# Shaping an antibody Fv against a YqcC-like protein

A loop phenylalanine, next to a proline, offers a nonpolar foothold on the target, a YqcC-like domain-containing protein from Halomonadaceae. Nothing here is measured: all structures and binding outcomes are computed.

Target: MNQRTRLSDALTRLEAAMRAADIWGQPTPSPQAFASLEPFALDSMEMAQWLRFVFVARLRTMLASAQPLPQGSSVAAAAEVYLPQMSMGARLPVIEVLREIDLILNDEDGTPALH

Starting Fv: VH: QVQLQQSDAELVKPGASVKISCKASGYTFTVLDMHWVKQKPEQGLEWIGYIVPYYGNTKYNEKFKGKATLTADKSSSTAYMQLNSLTSEDSAVYFCKMGRFGYWGQGTTLTVSS VL: DIVMTQSQKFMSTSLGNRVSVTCKASQNINGYLAWFQQKPGQSPKTLIYSASYRASGVPDRFTGSGSGTDFTLTINNVQSEDLAEYFCQQYYLLPLTFGGGTKLEIK

Computed backbone of the complex, before any changes:
Amino acid sequence: MNQRTRLSDALTRLEAAMRAADIWGQPTPSPQAFASLEPFALDSMEMAQWLRFVFVARLRTMLASAQPLPQGSSVAAAAEVYLPQMSMGARLPVIEVLREIDLILNDEDGTPALH
Amino acid sequence: QVQLQQSDAELVKPGASVKISCKASGYTFTVLDMHWVKQKPEQGLEWIGYIVPYYGNTKYNEKFKGKATLTADKSSSTAYMQLNSLTSEDSAVYFCKMGRFGYWGQGTTLTVSS
Amino acid sequence: DIVMTQSQKFMSTSLGNRVSVTCKASQNINGYLAWFQQKPGQSPKTLIYSASYRASGVPDRFTGSGSGTDFTLTINNVQSEDLAEYFCQQYYLLPLTFGGGTKLEIK
């Protein structure tokens, strides 16, 4: 499967994992929150808000419009640090899908970036 | 507060190698990619590449493949750039920067002179 | 590679004036443009991202505009501390590329 199909499938699984962890139902961030230059906008929104309204939303838009996908992704690392405390059973499926998405964006599957 | 502290200025001879360090503090080192940028007064700014410290993967500008090697040490929150086979064209100020347009280190001046 | 062109290498102005720094991309970059300020002897500082969004702590007199391939940084009511070099940068495609810079002098 190509990168874009794998990403689309992984985004669907991320939404499902976030719903199962009860963190998908987030209030929409304020317009001002989207102007943050802080990493993951953590001065103005929660990590789960960023995952839904920035990360998933932008990637779905990029896929729909055939825009270039971002590289250098480490969102799983940010989620490990910034997601609220929750049970291991709820947290791990979200983190594991985020690792998969990071690898898809960084093109590690099928074409290893051995540098 | 975020800080990227780079190693001191270097004066080296042609043909040598140098390793510039960039120590991060004030944020979790693994959550963002680290970029490196070259600045020469007459040629402006050039993007060298990035490393993702969490995974260790890199991406290079084609102009710098073979010239630059990016590494990261998660335990010390330090990114490194090694420059090989130095010539006078490598004399420049080198910056690390957090993310694509985040905070910048103070710069490390490299002078390659015989 | 996307070429970013700042056709004016030098600009000179007086305190209180309005100046515009232009930047042209070799292709549509969908608004993925940042502006940086670099004062003498200092590291670059982000002024504008996404073509028109002012970074936190940047004075209101700095504004960004433009779309597609043509972008402008406008400095209103120029102050003495605005003595700097100004660079645009695209972050639409790798490799990331910068404009050649525009040096602003204040008489």

Each variant is built on the template, the best design so far. Numbering is sequential along each chain rather than following an antibody scheme.

## Variant 1

Does heavy-chain V31T + N57Y + light-chain Y53F make a weaker or stronger partner?

Result: Far weaker, the prediction says. In the template, heavy-chain V31 nestles among target F40, A77, A78 and Y82, heavy-chain N57 grazes target N106, and light-chain Y53 meets target A35. The variant has no reliable pose. Threonine's hydroxyl may suit the nonpolar patch poorly, but its effect is not isolated.

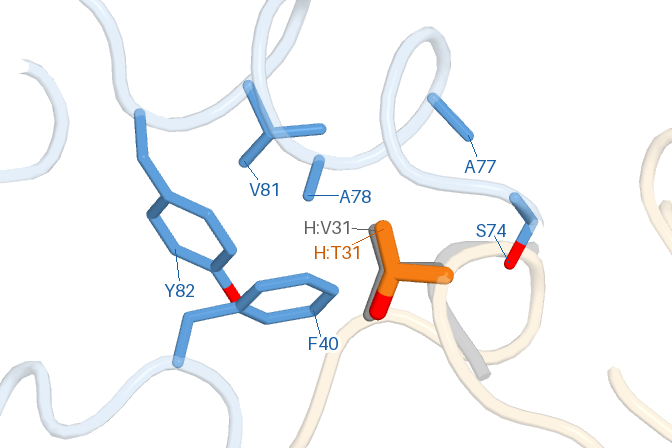
Heavy-chain V31T overlaid on the template's pose (old side chain gray, new orange), with target F40, A77, A78 and Y82 in blue. Each close-up shows one of several predicted models, with close polar atoms joined by dashes; a bond that most other predictions lack is treated as absent in the text.

## Variant 2

Is heavy-chain L32G bad news for binding?

Result: Yes, predicted binding suffers. Leucine rests against target P39 and F40, whereas glycine only brushes target S74. Heavy-chain V31 also loses target A77. Removing the side chain probably leaves a nonpolar surface uncovered.

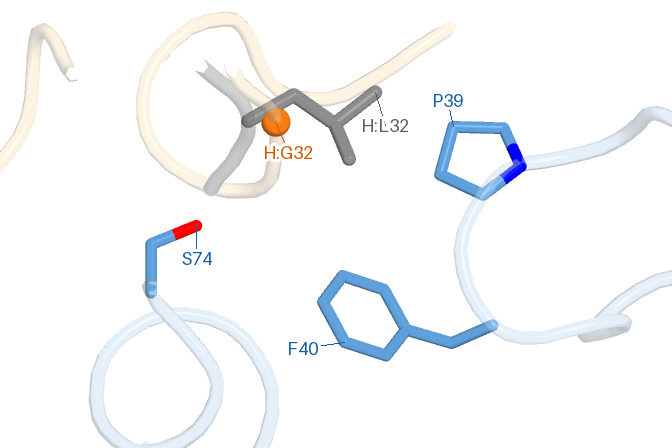
Heavy-chain L32G beside target P39, F40 and S74.

## Variant 3

Would light-chain L93F strengthen the grip?

Result: No, modelled binding stays roughly level, and the template stands. Both side chains lie against target P68. A new hydrogen bond from light-chain N30 to target Q67 brings no evident benefit.

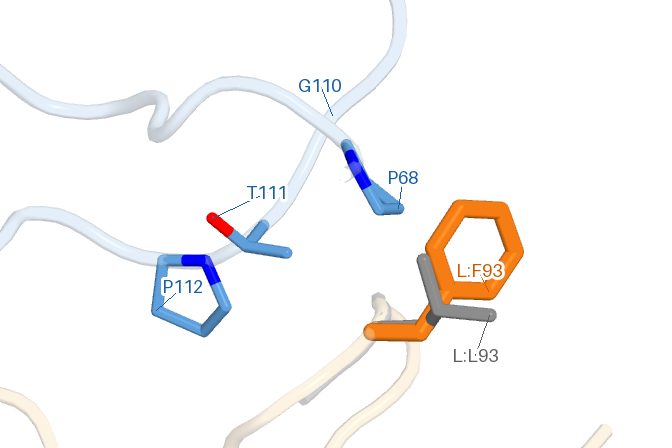
Light-chain L93F near target P68, T111 and P112.

## Variant 4

Is the light-chain S56R variant a weaker or stronger partner?

Result: Stronger, by prediction, and it becomes the template. Serine hardly reaches target L37, while the long, positive arginine forms a salt bridge with target D43, a plausible source of the gain.

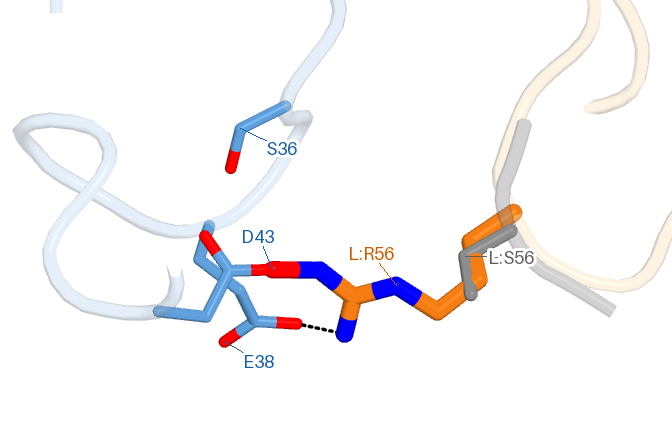
Light-chain S56R with target S36, E38 and D43.

## Variant 5

Does heavy-chain D33N + V52I + light-chain Y91Q spell trouble?

Result: No, the prediction is about neutral, so the template stays. Asparagine bonds to the target G72 backbone, isoleucine touches that glycine as valine does, and glutamine closes on target P112. Lost contacts with target A35, F40 and P68 may offset the gains.

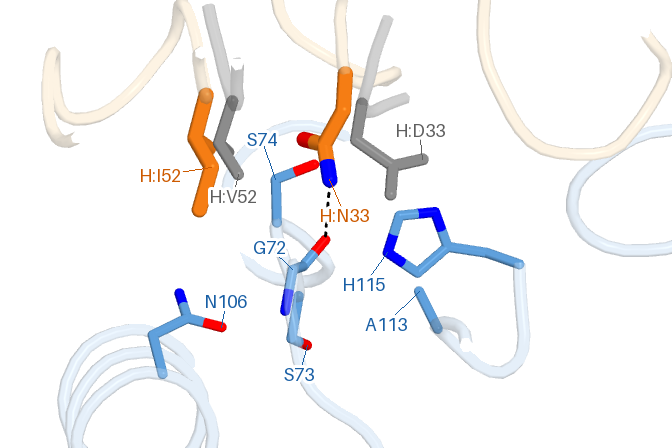
Heavy-chain D33N + V52I around target G72, S73 and S74.

## Variant 6

Would heavy-chain G99E + light-chain Y91Q + L96W tighten the hold?

Result: Yes, computed binding strengthens, and all three mutations carry forward. Glutamate skims target H115, where glycine has no steady contact. Glutamine sits closer to target P112 than tyrosine does, and tryptophan adds target T111 to leucine's contact with that proline.

Light-chain Y32 also gains target T111 and P112, and heavy-chain K59 bonds to the target E108 backbone. Better coverage of this loop may outweigh losses at target A35, F40 and P68, though no single mutation can take the credit.

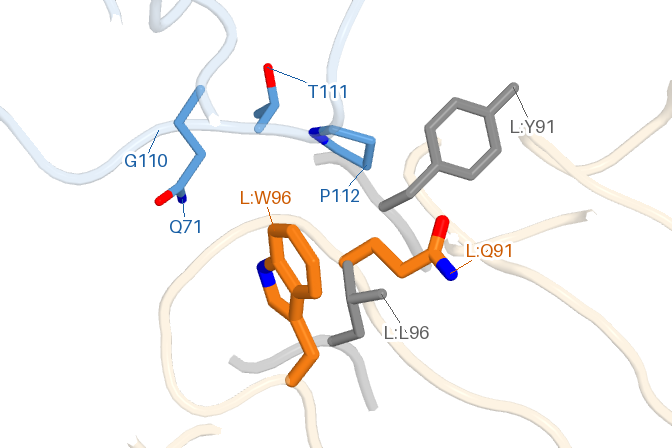
Light-chain Y91Q + L96W with target Q71, T111 and P112.

## Variant 7

Does heavy-chain L32F + N57K + light-chain Y32F weaken or strengthen the pairing?

Result: It weakens greatly in the model. In the template, the leucine contacts target P39 and H115, the asparagine grazes target N106, and the tyrosine covers target T111 and P112. Without a dependable new pose, the cause stays open.

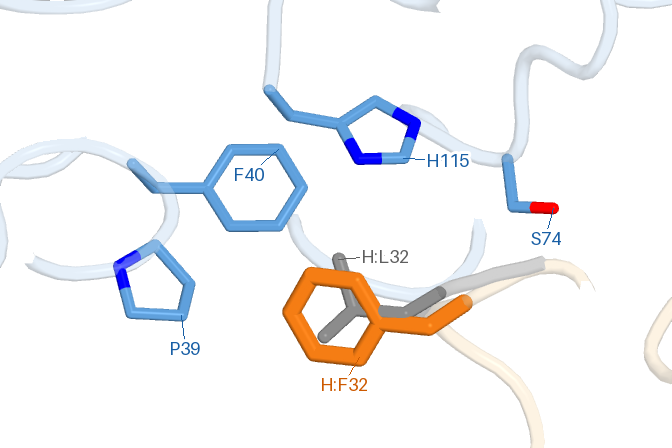
Heavy-chain L32F among target P39, F40 and H115.

## Variant 8

Is heavy-chain Y54F + F101S + light-chain Y92F bad news?

Result: Yes, predicted binding suffers badly, and the pose is uncertain. Heavy-chain Y54 hydrogen-bonds to target E80 and R99 in the template, so losing its hydroxyl is one suspect. Heavy-chain F101, skimming target H115, and light-chain Y92, against target P68, may also matter.

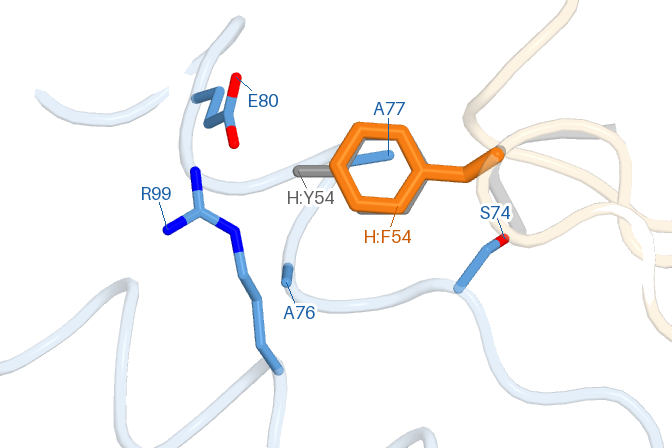
Heavy-chain Y54F near target A77, E80 and R99.

## Variant 9

Would heavy-chain L32S improve the grip?

Result: No, the modelled grip is far weaker, with no trustworthy pose. Small, polar serine presumably cannot replace leucine's fit against target P39 and H115. Contacts do not explain why the drop exceeds glycine's on the earlier template.

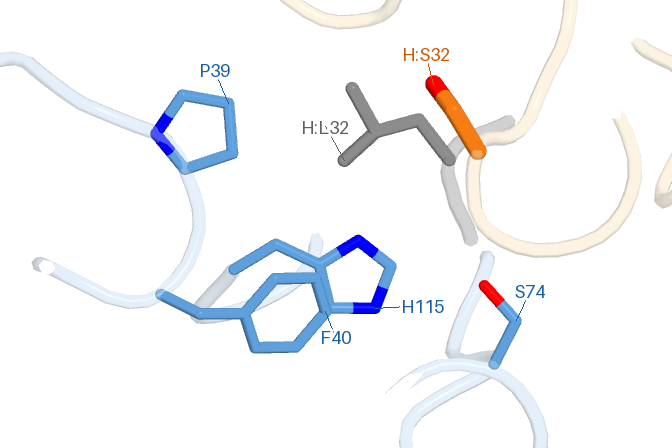
Heavy-chain L32S overlaid on the template's pose, with target P39, F40 and H115.

## Variant 10

Is the heavy-chain V31F variant a weaker or stronger partner?

Result: Weaker, as computed. Phenylalanine keeps valine's contacts with target F40, A77 and A78 and its backbone bond to target S74, and adds target V81 and Y82. These contacts do not explain the loss, although the ring may fit less comfortably than compact valine.

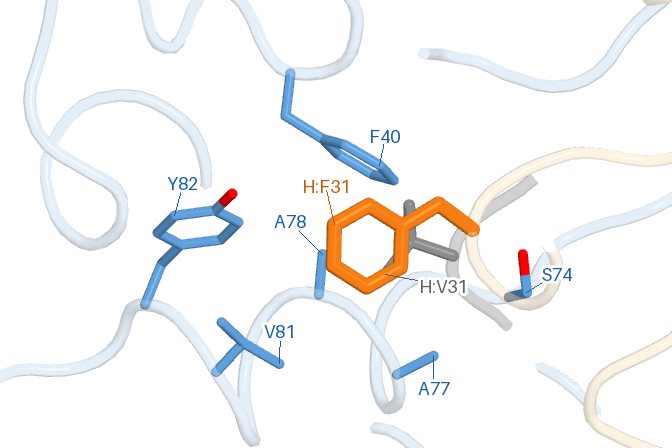
Heavy-chain V31F among target F40, A77, A78, V81 and Y82.

## Variant 11

Does heavy-chain D33N hurt binding?

Result: No, predicted binding rises, making this the template. Aspartate only brushes target G72, A113 and H115, whereas asparagine hydrogen-bonds to that glycine's backbone, probably because its amide can donate a hydrogen. Heavy-chain E99 gains a bond to target H115, and target Q71 trades a bond with heavy-chain K59 for contact with light-chain W96. Variant 5 includes this mutation without a net gain, so context seems to matter.

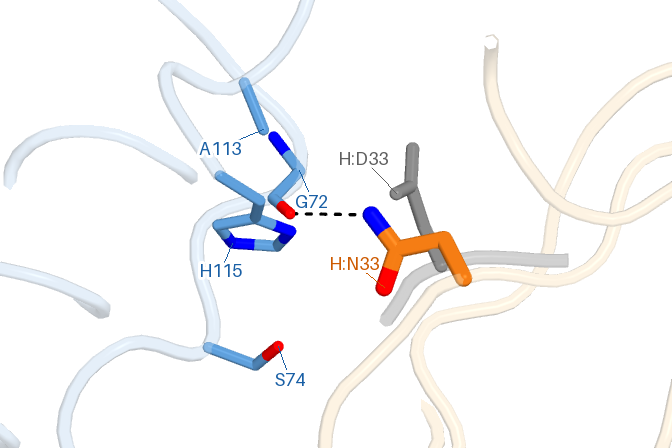
Heavy-chain D33N beside target G72, A113 and H115.

## Variant 12

Would heavy-chain Y55N + light-chain Y32V + W96Y strengthen the hold?

Result: No, the expected hold is much weaker, and no pose is convincing. In the template, heavy-chain Y55 bonds to target D102 and leans on target S74 and L103, while both light-chain rings cover target T111 and P112. Shrinking all three probably sacrifices packing.

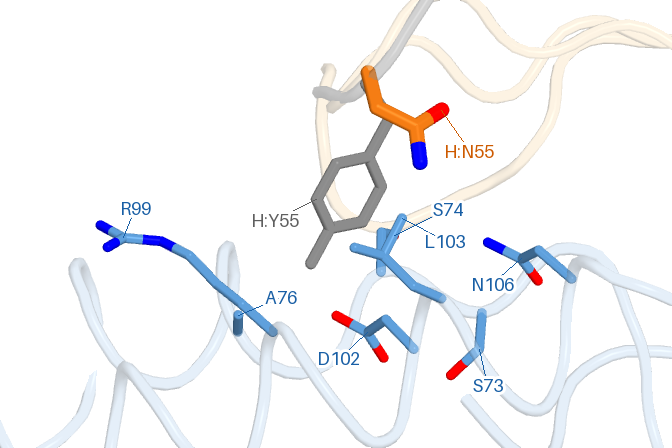
Heavy-chain Y55N overlaid on the template's pose, with target S74, D102 and L103.

## Variant 13

Does light-chain L94F make a weaker or stronger partner?

Result: Weaker, the model suggests. Leucine touches target Q71 and D109, but phenylalanine keeps only the former. Light-chain Q91 loses target P112, and light-chain W96 loses target Q71 and T111, suggesting that the ring unsettles its neighbours.

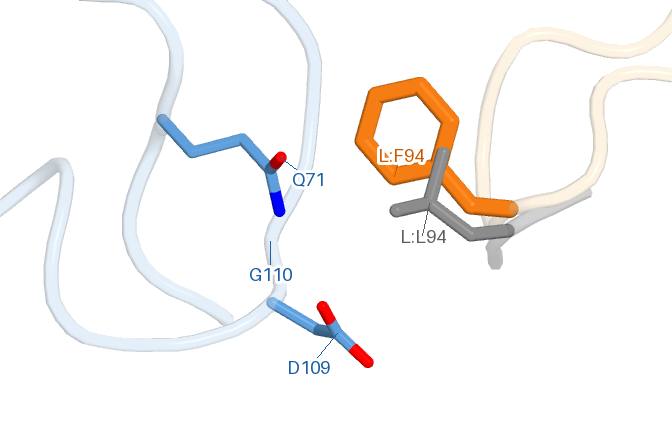
Light-chain L94F with target Q71, D109 and G110.

## Variant 14

Is light-chain R56S bad news for binding?

Result: No, it is roughly neutral in prediction, and the template keeps arginine. By now arginine touches target L37 and forms a salt bridge with target E38. Serine hydrogen-bonds to the same glutamate, which may be enough in this setting.

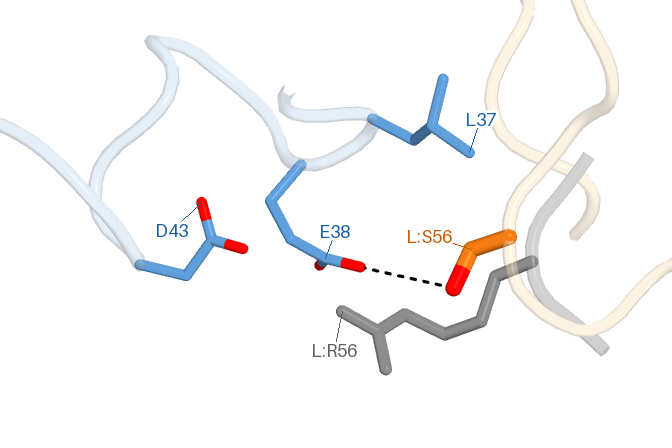
Light-chain R56S near target L37, E38 and D43.

## Variant 15

Would heavy-chain Y54L tighten the grip?

Result: No, computed binding falls steeply, leaving no reliable pose. Tyrosine lies along target A76, A77 and E80 and hydrogen-bonds to target E80 and R99. Leucine has neither ring nor hydroxyl, and variant 8 is consistent with the hydroxyl mattering.

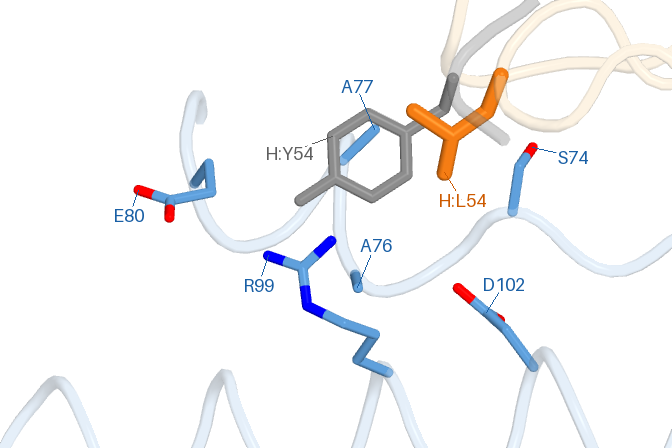
Heavy-chain Y54L beside target A76, A77, E80 and R99.

## Variant 16

Is the heavy-chain T30K variant a weaker or stronger partner?

Result: Neither, by prediction, so it is not kept. Threonine grazes target S74 and A77, while lysine forms a salt bridge with target E80. The cost of shedding water may cancel that attraction.

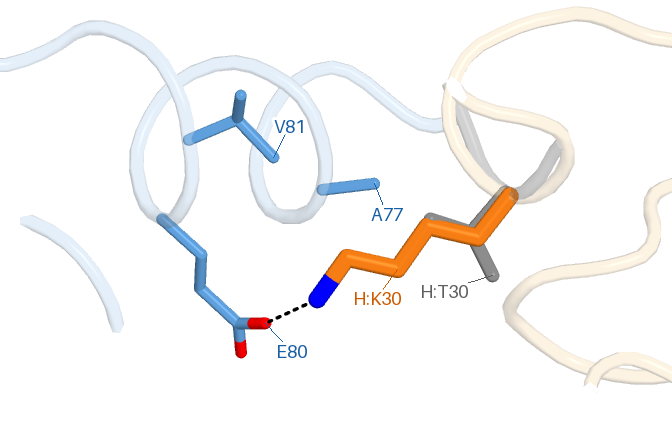
Heavy-chain T30K with target A77, E80 and V81.

## Variant 17

Does heavy-chain Y55L + light-chain Y49F + L94F spell trouble?

Result: Yes, modelled binding drops sharply, and the pose is unresolved. The new leucine cannot supply tyrosine's hydrogen bond to target D102, and light-chain Y49F alters a ring resting on target L37. Light-chain L94F is unfavourable alone, so the blame may be shared.

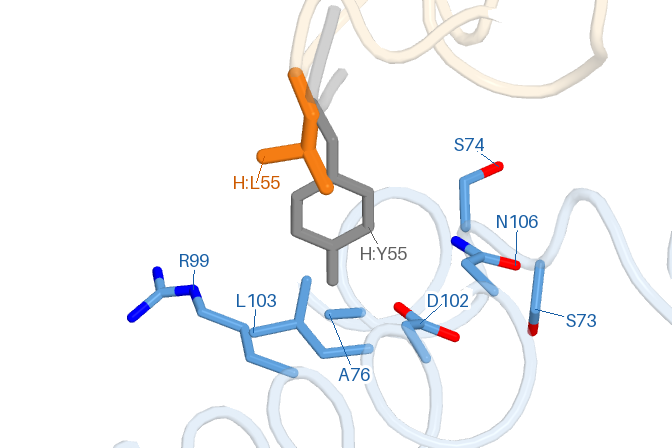
Heavy-chain Y55L overlaid on the template's pose, with target S74, D102 and L103.

## Variant 18

Would heavy-chain Y50Q + F101M + light-chain Q91L strengthen binding?

Result: No, predicted binding is far weaker. The new glutamine loses tyrosine's hydrogen bonds to target Q71 and the target G72 backbone, and leucine scarcely reaches target P112. Methionine preserves phenylalanine's contact with target P39, making the other mutations likelier causes, though none is isolated.

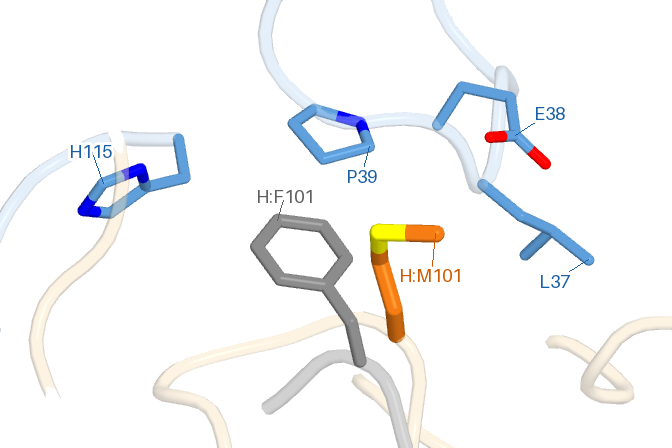
Heavy-chain F101M near target L37, P39 and H115.

## What this target wants

The best design is variant 11, carrying heavy-chain D33N + G99E + light-chain S56R + Y91Q + L96W. It is predicted to bind far better than the start.

Final Fv: VH: QVQLQQSDAELVKPGASVKISCKASGYTFTVLNMHWVKQKPEQGLEWIGYIVPYYGNTKYNEKFKGKATLTADKSSSTAYMQLNSLTSEDSAVYFCKMERFGYWGQGTTLTVSS VL: DIVMTQSQKFMSTSLGNRVSVTCKASQNINGYLAWFQQKPGQSPKTLIYSASYRARGVPDRFTGSGSGTDFTLTINNVQSEDLAEYFCQQQYLLPWTFGGGTKLEIK

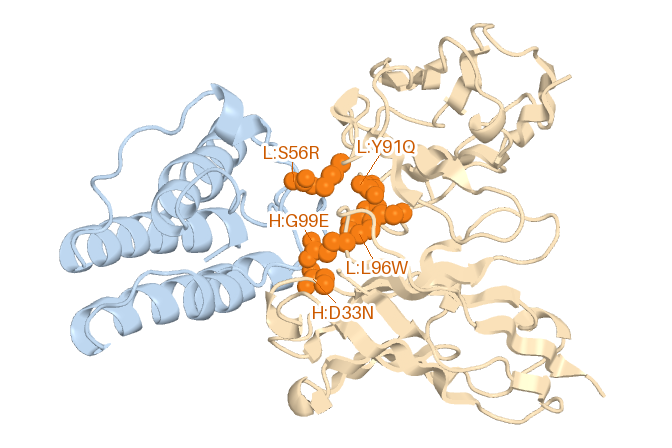
The final complex, with the target pale blue, the binder pale orange and the mutated side chains as orange spheres.

The predictions favour aliphatic side chains near the target's loop phenylalanine: heavy-chain V31 against target F40, A77 and A78, and heavy-chain L32 against target P39 and H115. They also favour tyrosines that both pack and hydrogen-bond. The clearest is heavy-chain Y54, at target E80 and R99. Support for heavy-chain Y50, at target Q71 and G72, and heavy-chain Y55, at target D102, comes only from combined mutations.

The target G72 backbone appears to prefer a neutral donor, heavy-chain N33. Light-chain Y32, Q91 and W96 cover target T111 and P112 as a group, with heavy-chain E99 at target H115. Light-chain R56 helps early but later looks dispensable.

The predictions argue against shrinking heavy-chain L32, replacing heavy-chain Y54, or putting phenylalanine in place of heavy-chain V31 or light-chain L94. An extra contact or salt bridge does not by itself ensure better modelled binding.